User: Which residue stands out at this site on GrpE, a protein from the DPANN group of archaea?

Model: A phenylalanine midway along a helical face, surrounded by leucines and isoleucines and bordered by charged side chains.

User: Here is the target: MKEVSKNKNAENNVSEAILEEKKDFLEDLKRVQADFENYIKRVEKEKEQLKLHAKSELLLRFIDIKEDFERALDKADEGVKMIYDNFNKILKEEGVKEIQAVGNVFNHVLHEAVSVADGSEDKVIDEIQKGYLLGDKVLRTSKVVIGKNSLDLGGN

And the starting minibinder, 64 residues long: SPSDREEAIRELRRLQRKLEDILAEIERGGGVPDEIEDLAKAAEELLRQLRRALREYEEELRRE

Predicted starting complex, target first:
Amino acid sequence: MKEVSKNKNAENNVSEAILEEKKDFLEDLKRVQADFENYIKRVEKEKEQLKLHAKSELLLRFIDIKEDFERALDKADEGVKMIYDNFNKILKEEGVKEIQAVGNVFNHVLHEAVSVADGSEDKVIDEIQKGYLLGDKVLRTSKVVIGKNSLDLGGN
Amino acid sequence: SPSDREEAIRELRRLQRKLEDILAEIERGGGVPDEIEDLAKAAEELLRQLRRALREYEEELRRE
Repeated sequence: MKEVSKNKNAENNVSEAILEEKKDFLEDLKRVQADFENYIKRVEKEKEQLKLHAKSELLLRFIDIKEDFERALDKADEGVKMIYDNFNKILKEEGVKEIQAVGNVFNHVLHEAVSVADGSEDKVIDEIQKGYLLGDKVLRTSKVVIGKNSLDLGGN
Repeated sequence: SPSDREEAIRELRRLQRKLEDILAEIERGGGVPDEIEDLAKAAEELLRQLRRALREYEEELRRE
């Protein structure tokens, strides 16, 4: 009987310690699971960013080749012109679009100003080199001439 | 003229080398997304067409 009474108190203390260890273990397990889920999310985001970067770099190389074809078209037969048309088709199918520059307000995200000329203040008045988008990403800015009213100093 | 064809051959060879460099980079890429696989197929087709055009220009130059 005396061992039963003392064992009852020790058994209650052991039961409470076991329950506390279970609770701690379950909390640790939840923390590890959450850390793993966060790690997976980060890895997937980095993977998507790498895919976009790799695609963008290769598309810029295709744009370079397209521009080289454009310079060579004067000497081209129909076969070479068909190759050029296929480059343009591939670029469009991959989501590449030309940046609209002339007539728009200068936007430093889309355009790179290379000179200034007399014209409508802060508008793009000429495009020296085409720019391109891939979806929302700027592959290459347009090189442009922007307008400036500073030459109107005047009188009438 | 033969001079115009020689210039065209030089320009087309430059384009051929650029396409070959792209294909080599795609092959080295490993684990490449499906969009890049489609670009690789397109580059292979364009390279085949370009090699054919170069062969035809070189033959015409020899005949003249």

Model: That phenylalanine is target Phe62, and the binder lays two helices and their connecting loop along its face. Every structure and binding effect here is computed, and none is measured. Each step edits the parent, meaning the best binder so far.

User: Does Lys18Leu cost us anything in binding?

Model: Yes, predicted binding weakens. In the binder's first helix, Lys18 rests against target Ile65 and forms a salt bridge with Asp68. Leucine cannot supply that charge, a plausible cause, though the variant's placement is too uncertain to tell.

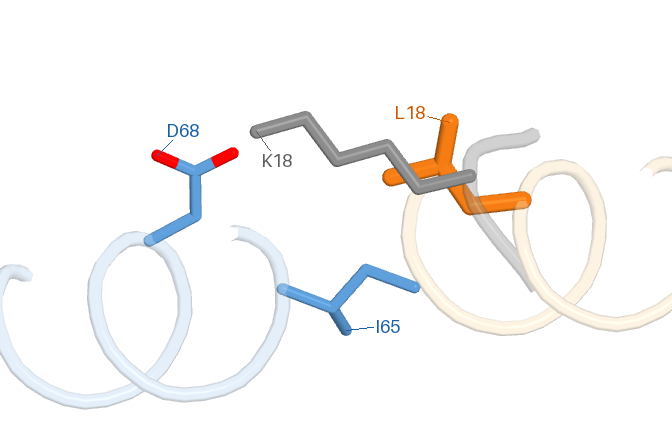
Lys18Leu beside target Ile65 and Asp68, with the old side chain gray, the new one orange and target residues blue. These views use one predicted model apiece and draw its polar contacts as dashes; only those that persist from model to model count as bonds in the text.

User: Should I expect Glu35Asn/Gln49Tyr to boost binding?

Model: No, expect a decline. The binder's loop residue Glu35 grazes target Lys55 and Glu94, while Gln49, in the second helix, lies against target Ile83. The lost charge or the bulky ring could be responsible, but no reliable complex emerges.

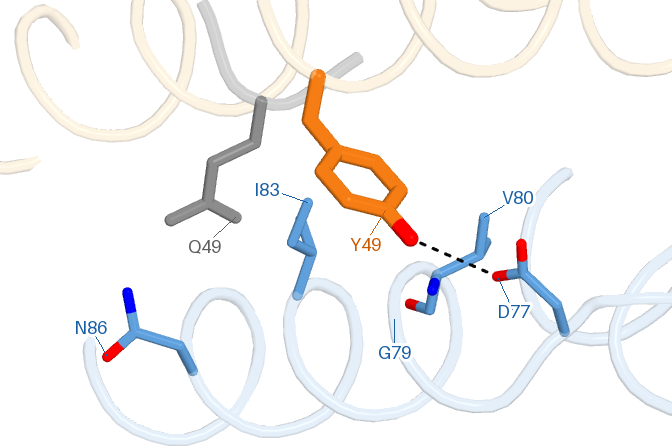
Gln49Tyr with target Val80, Ile83 and Asn86.

User: Is Leu12Val/Asp38Phe tolerated without loss of affinity?

Model: No, modelled affinity drops. Binder Leu12 meets target Val80, which a shorter valine may struggle to reach. Asp38 only brushes target Glu94, a polar neighbour for phenylalanine. The new geometry is uncertain, and neither edit can be singled out.

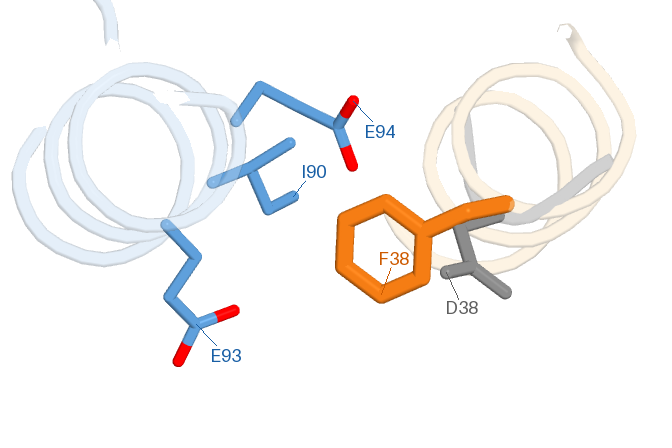
Asp38Phe near target Ile90, Glu93 and Glu94.

User: What happens to affinity when Ile22Val is introduced?

Model: Predicted affinity holds steady, so the parent stays. Binder Ile22 touches target Arg61, Phe62 and Ile65, and valine gives up only Ile65. Elsewhere, binder Glu35 gains a salt bridge with target Lys51, and binder Ile36 leaves target Ala54. A slightly smaller hydrophobic residue seems sufficient.

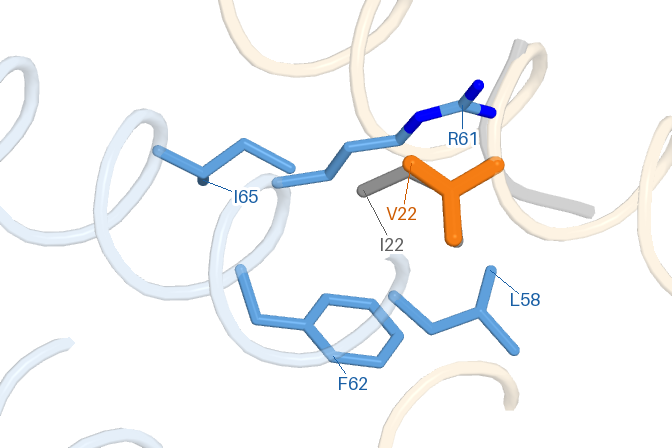
Ile22Val against target Arg61, Phe62 and Ile65.

User: Does Leu19Met/Leu46Ala cost any binding?

Model: Yes, the prediction is for weaker binding, with no dependable arrangement. Binder Leu19 contacts target Ile65, and Leu46 covers target Phe87 and Ile90. Alanine could leave a hydrophobic gap, although the more flexible methionine may also contribute.

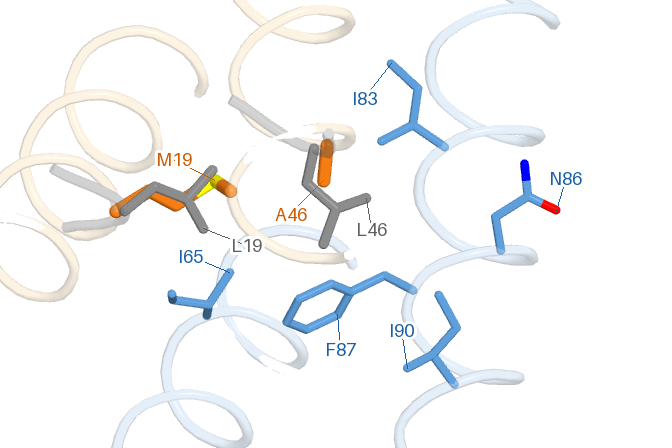
Leu19Met and Leu46Ala with target Ile65, Phe87 and Ile90.

User: Should I expect a boost from Glu25Ala/Glu35Val?

Model: No, a decline is expected. Binder Glu25 forms a salt bridge with target Arg61, and Glu35 lies near target Lys55. Removing both acids plausibly weakens attraction to this basic stretch, but the variant's position is unresolved.

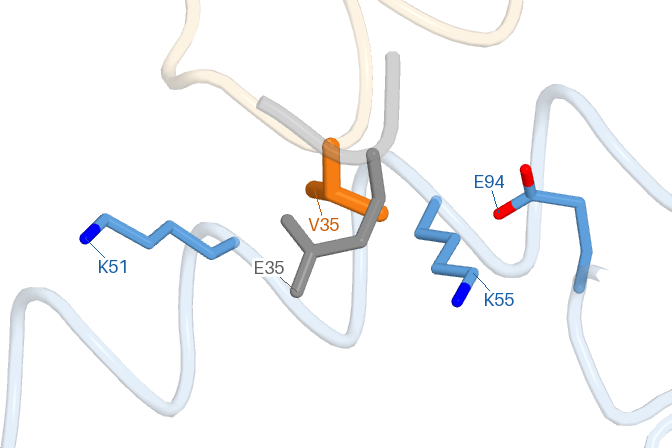
Glu35Val near target Lys51, Lys55 and Glu94.

User: Is Asp21Ala/Leu50His tolerated?

Model: No, computed affinity falls. Binder Asp21 just reaches target Arg61, and Leu50 skims target Ile83. Such light contacts do not explain the loss, and the variant has no trustworthy placement to inspect.

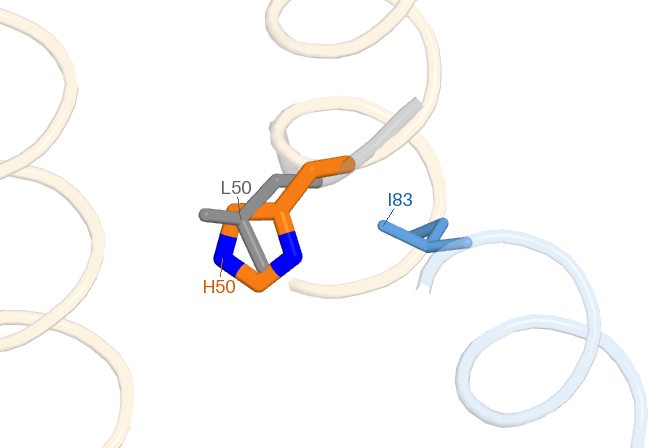
Leu50His near target Ile83, with the variant overlaid on the earlier design's pose.

User: What happens to affinity with Glu35Arg?

Model: It is predicted to fall. The edit reverses a charge in the binder's loop, close to target Lys55 and Glu94. Repulsion from nearby lysines may outweigh any attraction to Glu94, though the resulting complex is too uncertain to show this.

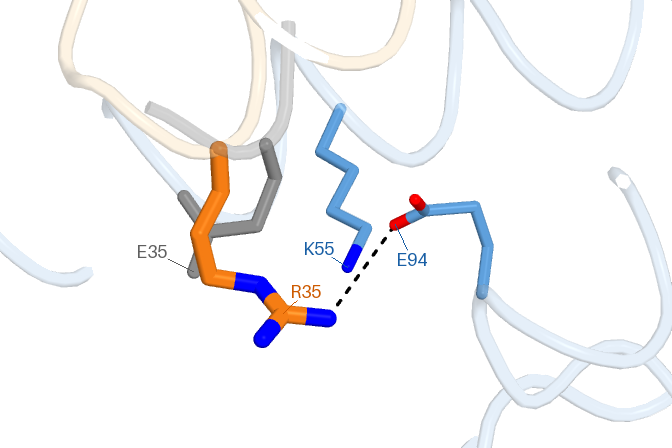
Glu35Arg near target Lys55 and Glu94.

User: Does Asp4Arg/Glu11Met cost us anything?

Model: No, it gains predicted binding and becomes the parent. Near the start of the binder's first helix, Asp4 grazes target Lys75, whereas Arg4 finds no lasting partner. Met11 keeps the contact Glu11 makes with target Ala72, and a nonpolar chain may suit that methyl group better. This step alone cannot divide the credit.

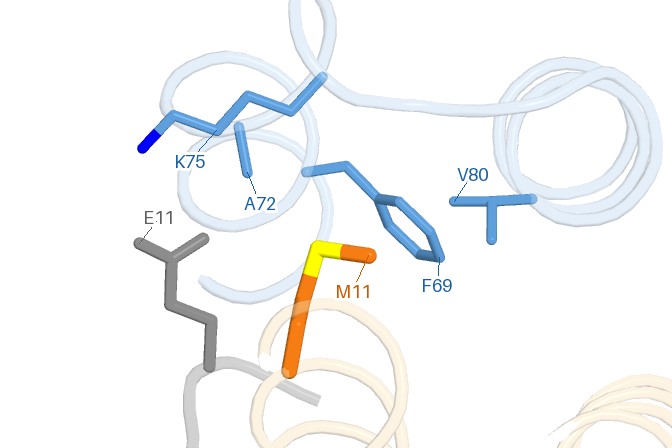
Glu11Met with target Phe69, Ala72, Lys75 and Val80.

User: Should I expect Leu39Asn/Tyr57Arg to boost binding?

Model: No, expect a drop, with no convincing fit. In the binder's second helix, Leu39 nestles among target Leu58, Leu59 and Phe62, a poor environment for polar asparagine. Tyr57 hydrogen-bonds to target Asp77 and leans on Val80. Either replacement could matter.

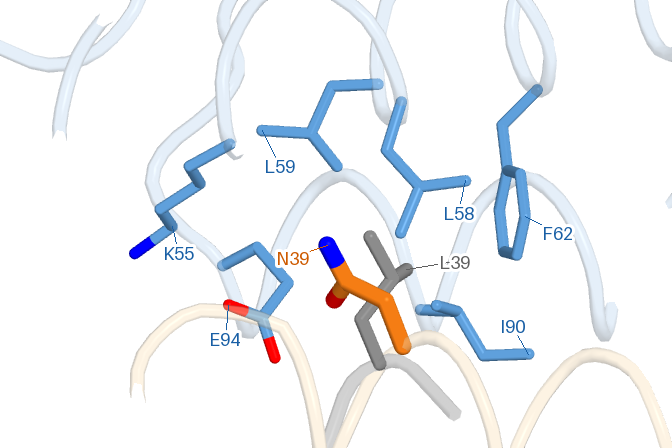
Leu39Asn among target Leu58, Leu59 and Phe62.

User: Is Glu35Val tolerated on its own?

Model: No, affinity is predicted to decrease. In this parent, Glu35 touches target Lys51 but sits near the like-charged Glu48. Valine removes that repulsion and touches both Lys51 and Lys55, yet fares worse. With asparagine and arginine also appearing in weaker designs, I infer that these lysines favor an acid.

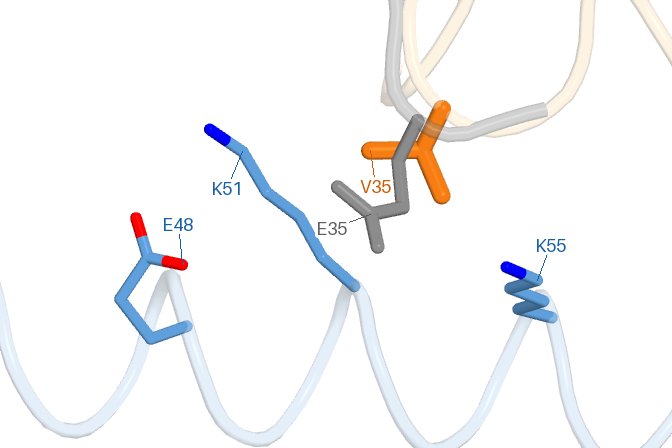
Glu35Val beside target Glu48, Lys51 and Lys55.

User: What happens when Leu15Ile is introduced?

Model: Predicted affinity rises sharply, and this becomes the parent. In the binder's first helix, Leu15 touches target Ile65, Asp68 and Phe69. Isoleucine keeps only Asp68 and Phe69, and binder Leu19 loses target Phe87. The contacts do not explain the gain; perhaps branching nearer the backbone fits better.

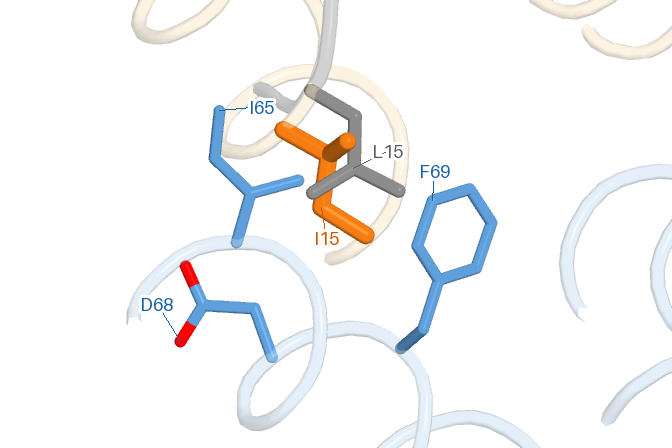
Leu15Ile against target Ile65, Asp68 and Phe69.

User: Does Arg4Asp/Ala8Leu cost any binding?

Model: No, modelled binding improves, and both edits carry forward. Binder Arg4 and Ala8 scarcely reach target Lys75. The restored Asp4 now rests against it, and Leu8 covers both Lys75 and Ala76, although binder Ile26 loses target Leu58. Added coverage at the end of this target helix may help.

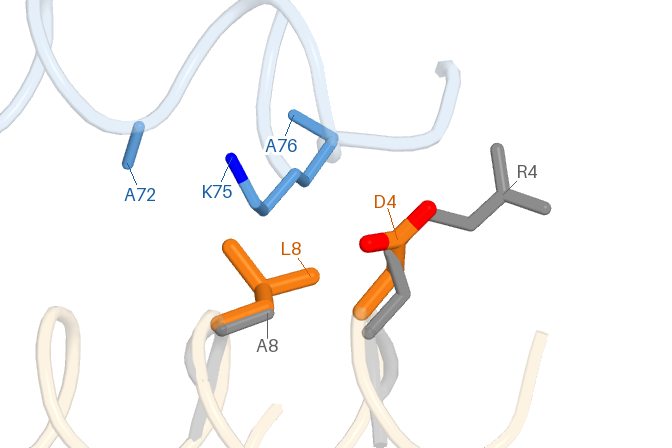
Arg4Asp and Ala8Leu with target Ala72, Lys75 and Ala76.

User: Should I expect Glu6Arg/Asp38Arg to boost binding?

Model: No, expect little change, so the parent is kept. Binder position 6 makes no persistent contact either way. Arg38 turns repulsion from target Glu94 into a salt bridge but approaches the positive Lys55, and these effects may cancel.

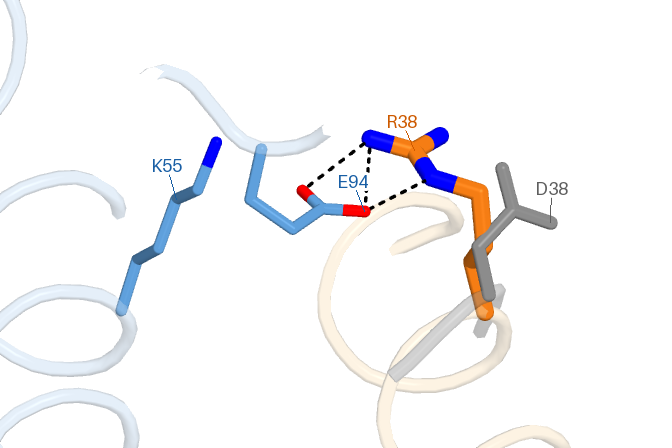
Asp38Arg with target Lys55 and Glu94.

User: Is Tyr57Val tolerated without loss of affinity?

Model: Yes, predicted affinity is about unchanged, and the parent remains. Valine gives up the hydrogen bond to target Asp77 and the contact with Val80, only brushing Asp77. Binder Gln49 gains a hydrogen bond to target Asn86, while binder Glu60 nears the like-charged Asp77. The tyrosine appears dispensable.

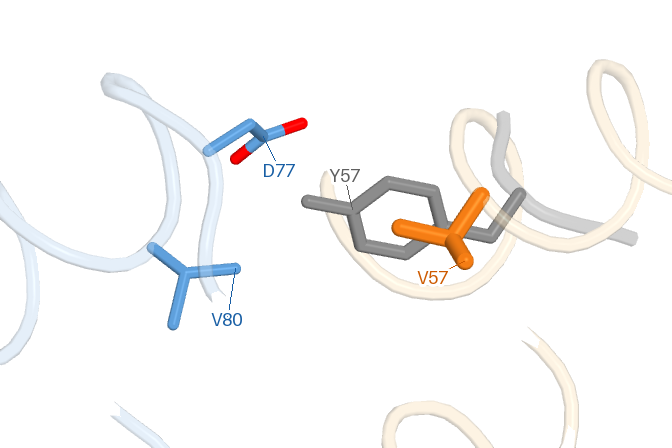
Tyr57Val near target Asp77 and Val80.

User: What happens to affinity with Leu12Ile/Ile22Arg?

Model: It falls steeply in the prediction. Ile12 still meets target Val80. Arg22 retains contact with target Arg61 and Phe62, but puts a positive charge beside Arg61, and binder Leu39 loses target Leu59. Repulsion is my main suspect, though the edits are not separated.

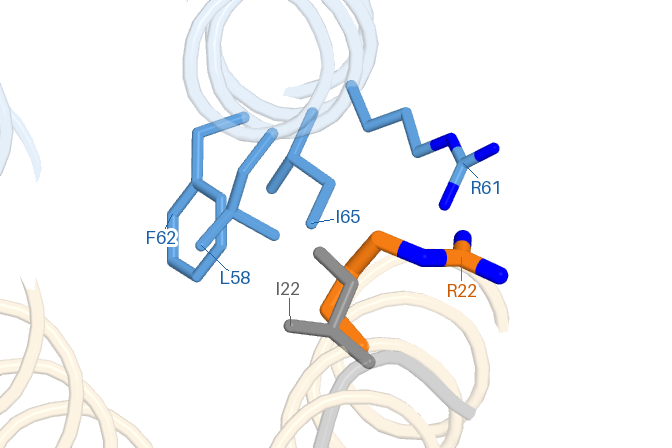
Ile22Arg with target Leu58, Arg61, Phe62 and Ile65.

User: Does Glu25Asp/Leu39Arg cost us binding?

Model: Yes, the predicted loss is large. Asp25 preserves the salt bridge to target Arg61. Arg39 gains one with target Glu94, but abandons Leu59 and Phe62 and approaches the positive Lys55. The binder's loop also loses contacts with target Lys51 and Lys55. Uncovering the hydrophobic patch probably outweighs the new bridge, although Asp25 could contribute.

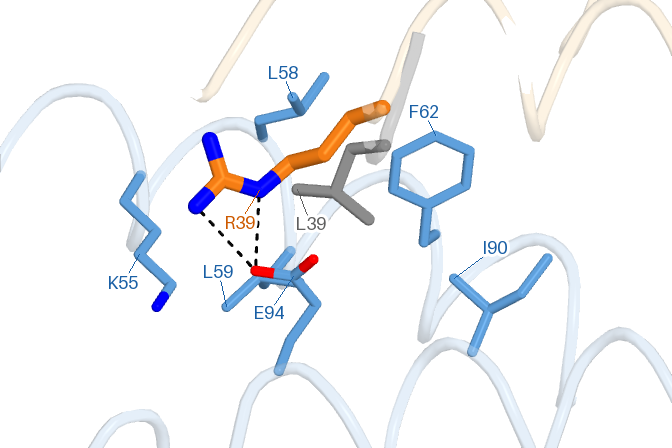
Leu39Arg with target Lys55, Leu58, Leu59, Phe62 and Glu94.

User: Should I expect Asp4Arg alone to boost binding?

Model: No, expect essentially no change, and the parent stands. Arginine trades contact with target Lys75 for a hydrogen bond to the backbone of target Asp74. This suggests that Met11 and Leu8 account for the earlier gains in which position 4 also changed.

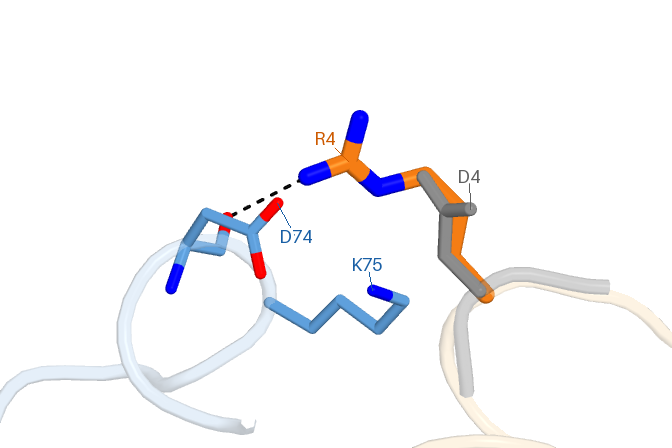
Asp4Arg near target Asp74 and Lys75.

User: Which design is best overall?

Model: The one carrying Ala8Leu/Glu11Met/Leu15Ile, predicted to bind far better than the start, with a confidently modelled interface: SPSDREELIRMLRRIQRKLEDILAEIERGGGVPDEIEDLAKAAEELLRQLRRALREYEEELRRE

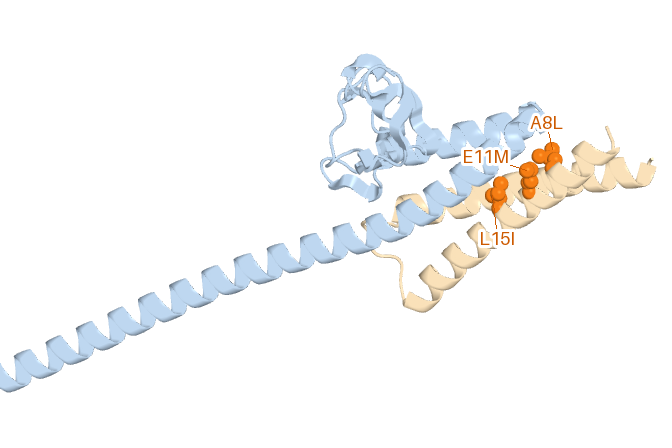
The final complex, with the target pale blue, the binder pale orange and side chains that differ from the start as orange spheres.

User: What does this target want from a binder?

Model: The predictions favor nonpolar side chains along the binder's first helix: Leu8 against target Lys75 and Ala76, Met11 against Arg71 and Ala72, and Ile15 against Asp68 and Phe69. Ile15 gives the clearest gain.

They also favor a hydrophobic centre, with binder Leu39 on target Leu58, Leu59 and Phe62, isoleucine or valine at binder position 22 beside Phe62, and binder Leu46 on target Phe87 and Ile90. Binder Leu12 and Leu19 cover target Val80 and Ile65. The evidence for retaining these leucines comes from paired edits, so it is less direct.

Around the rim, they favor complementary charges: binder Lys18 with target Asp64 and Asp68, binder Glu35 with target Lys51 and, less certainly, binder Glu25 with target Arg61. Binder positions 4, 6, 38 and 57 appear to allow some freedom.

The predictions argue against removing the charge at binder position 18 or 35, and probably against polar or charged residues at 22 or 39, even when they offer a new salt bridge.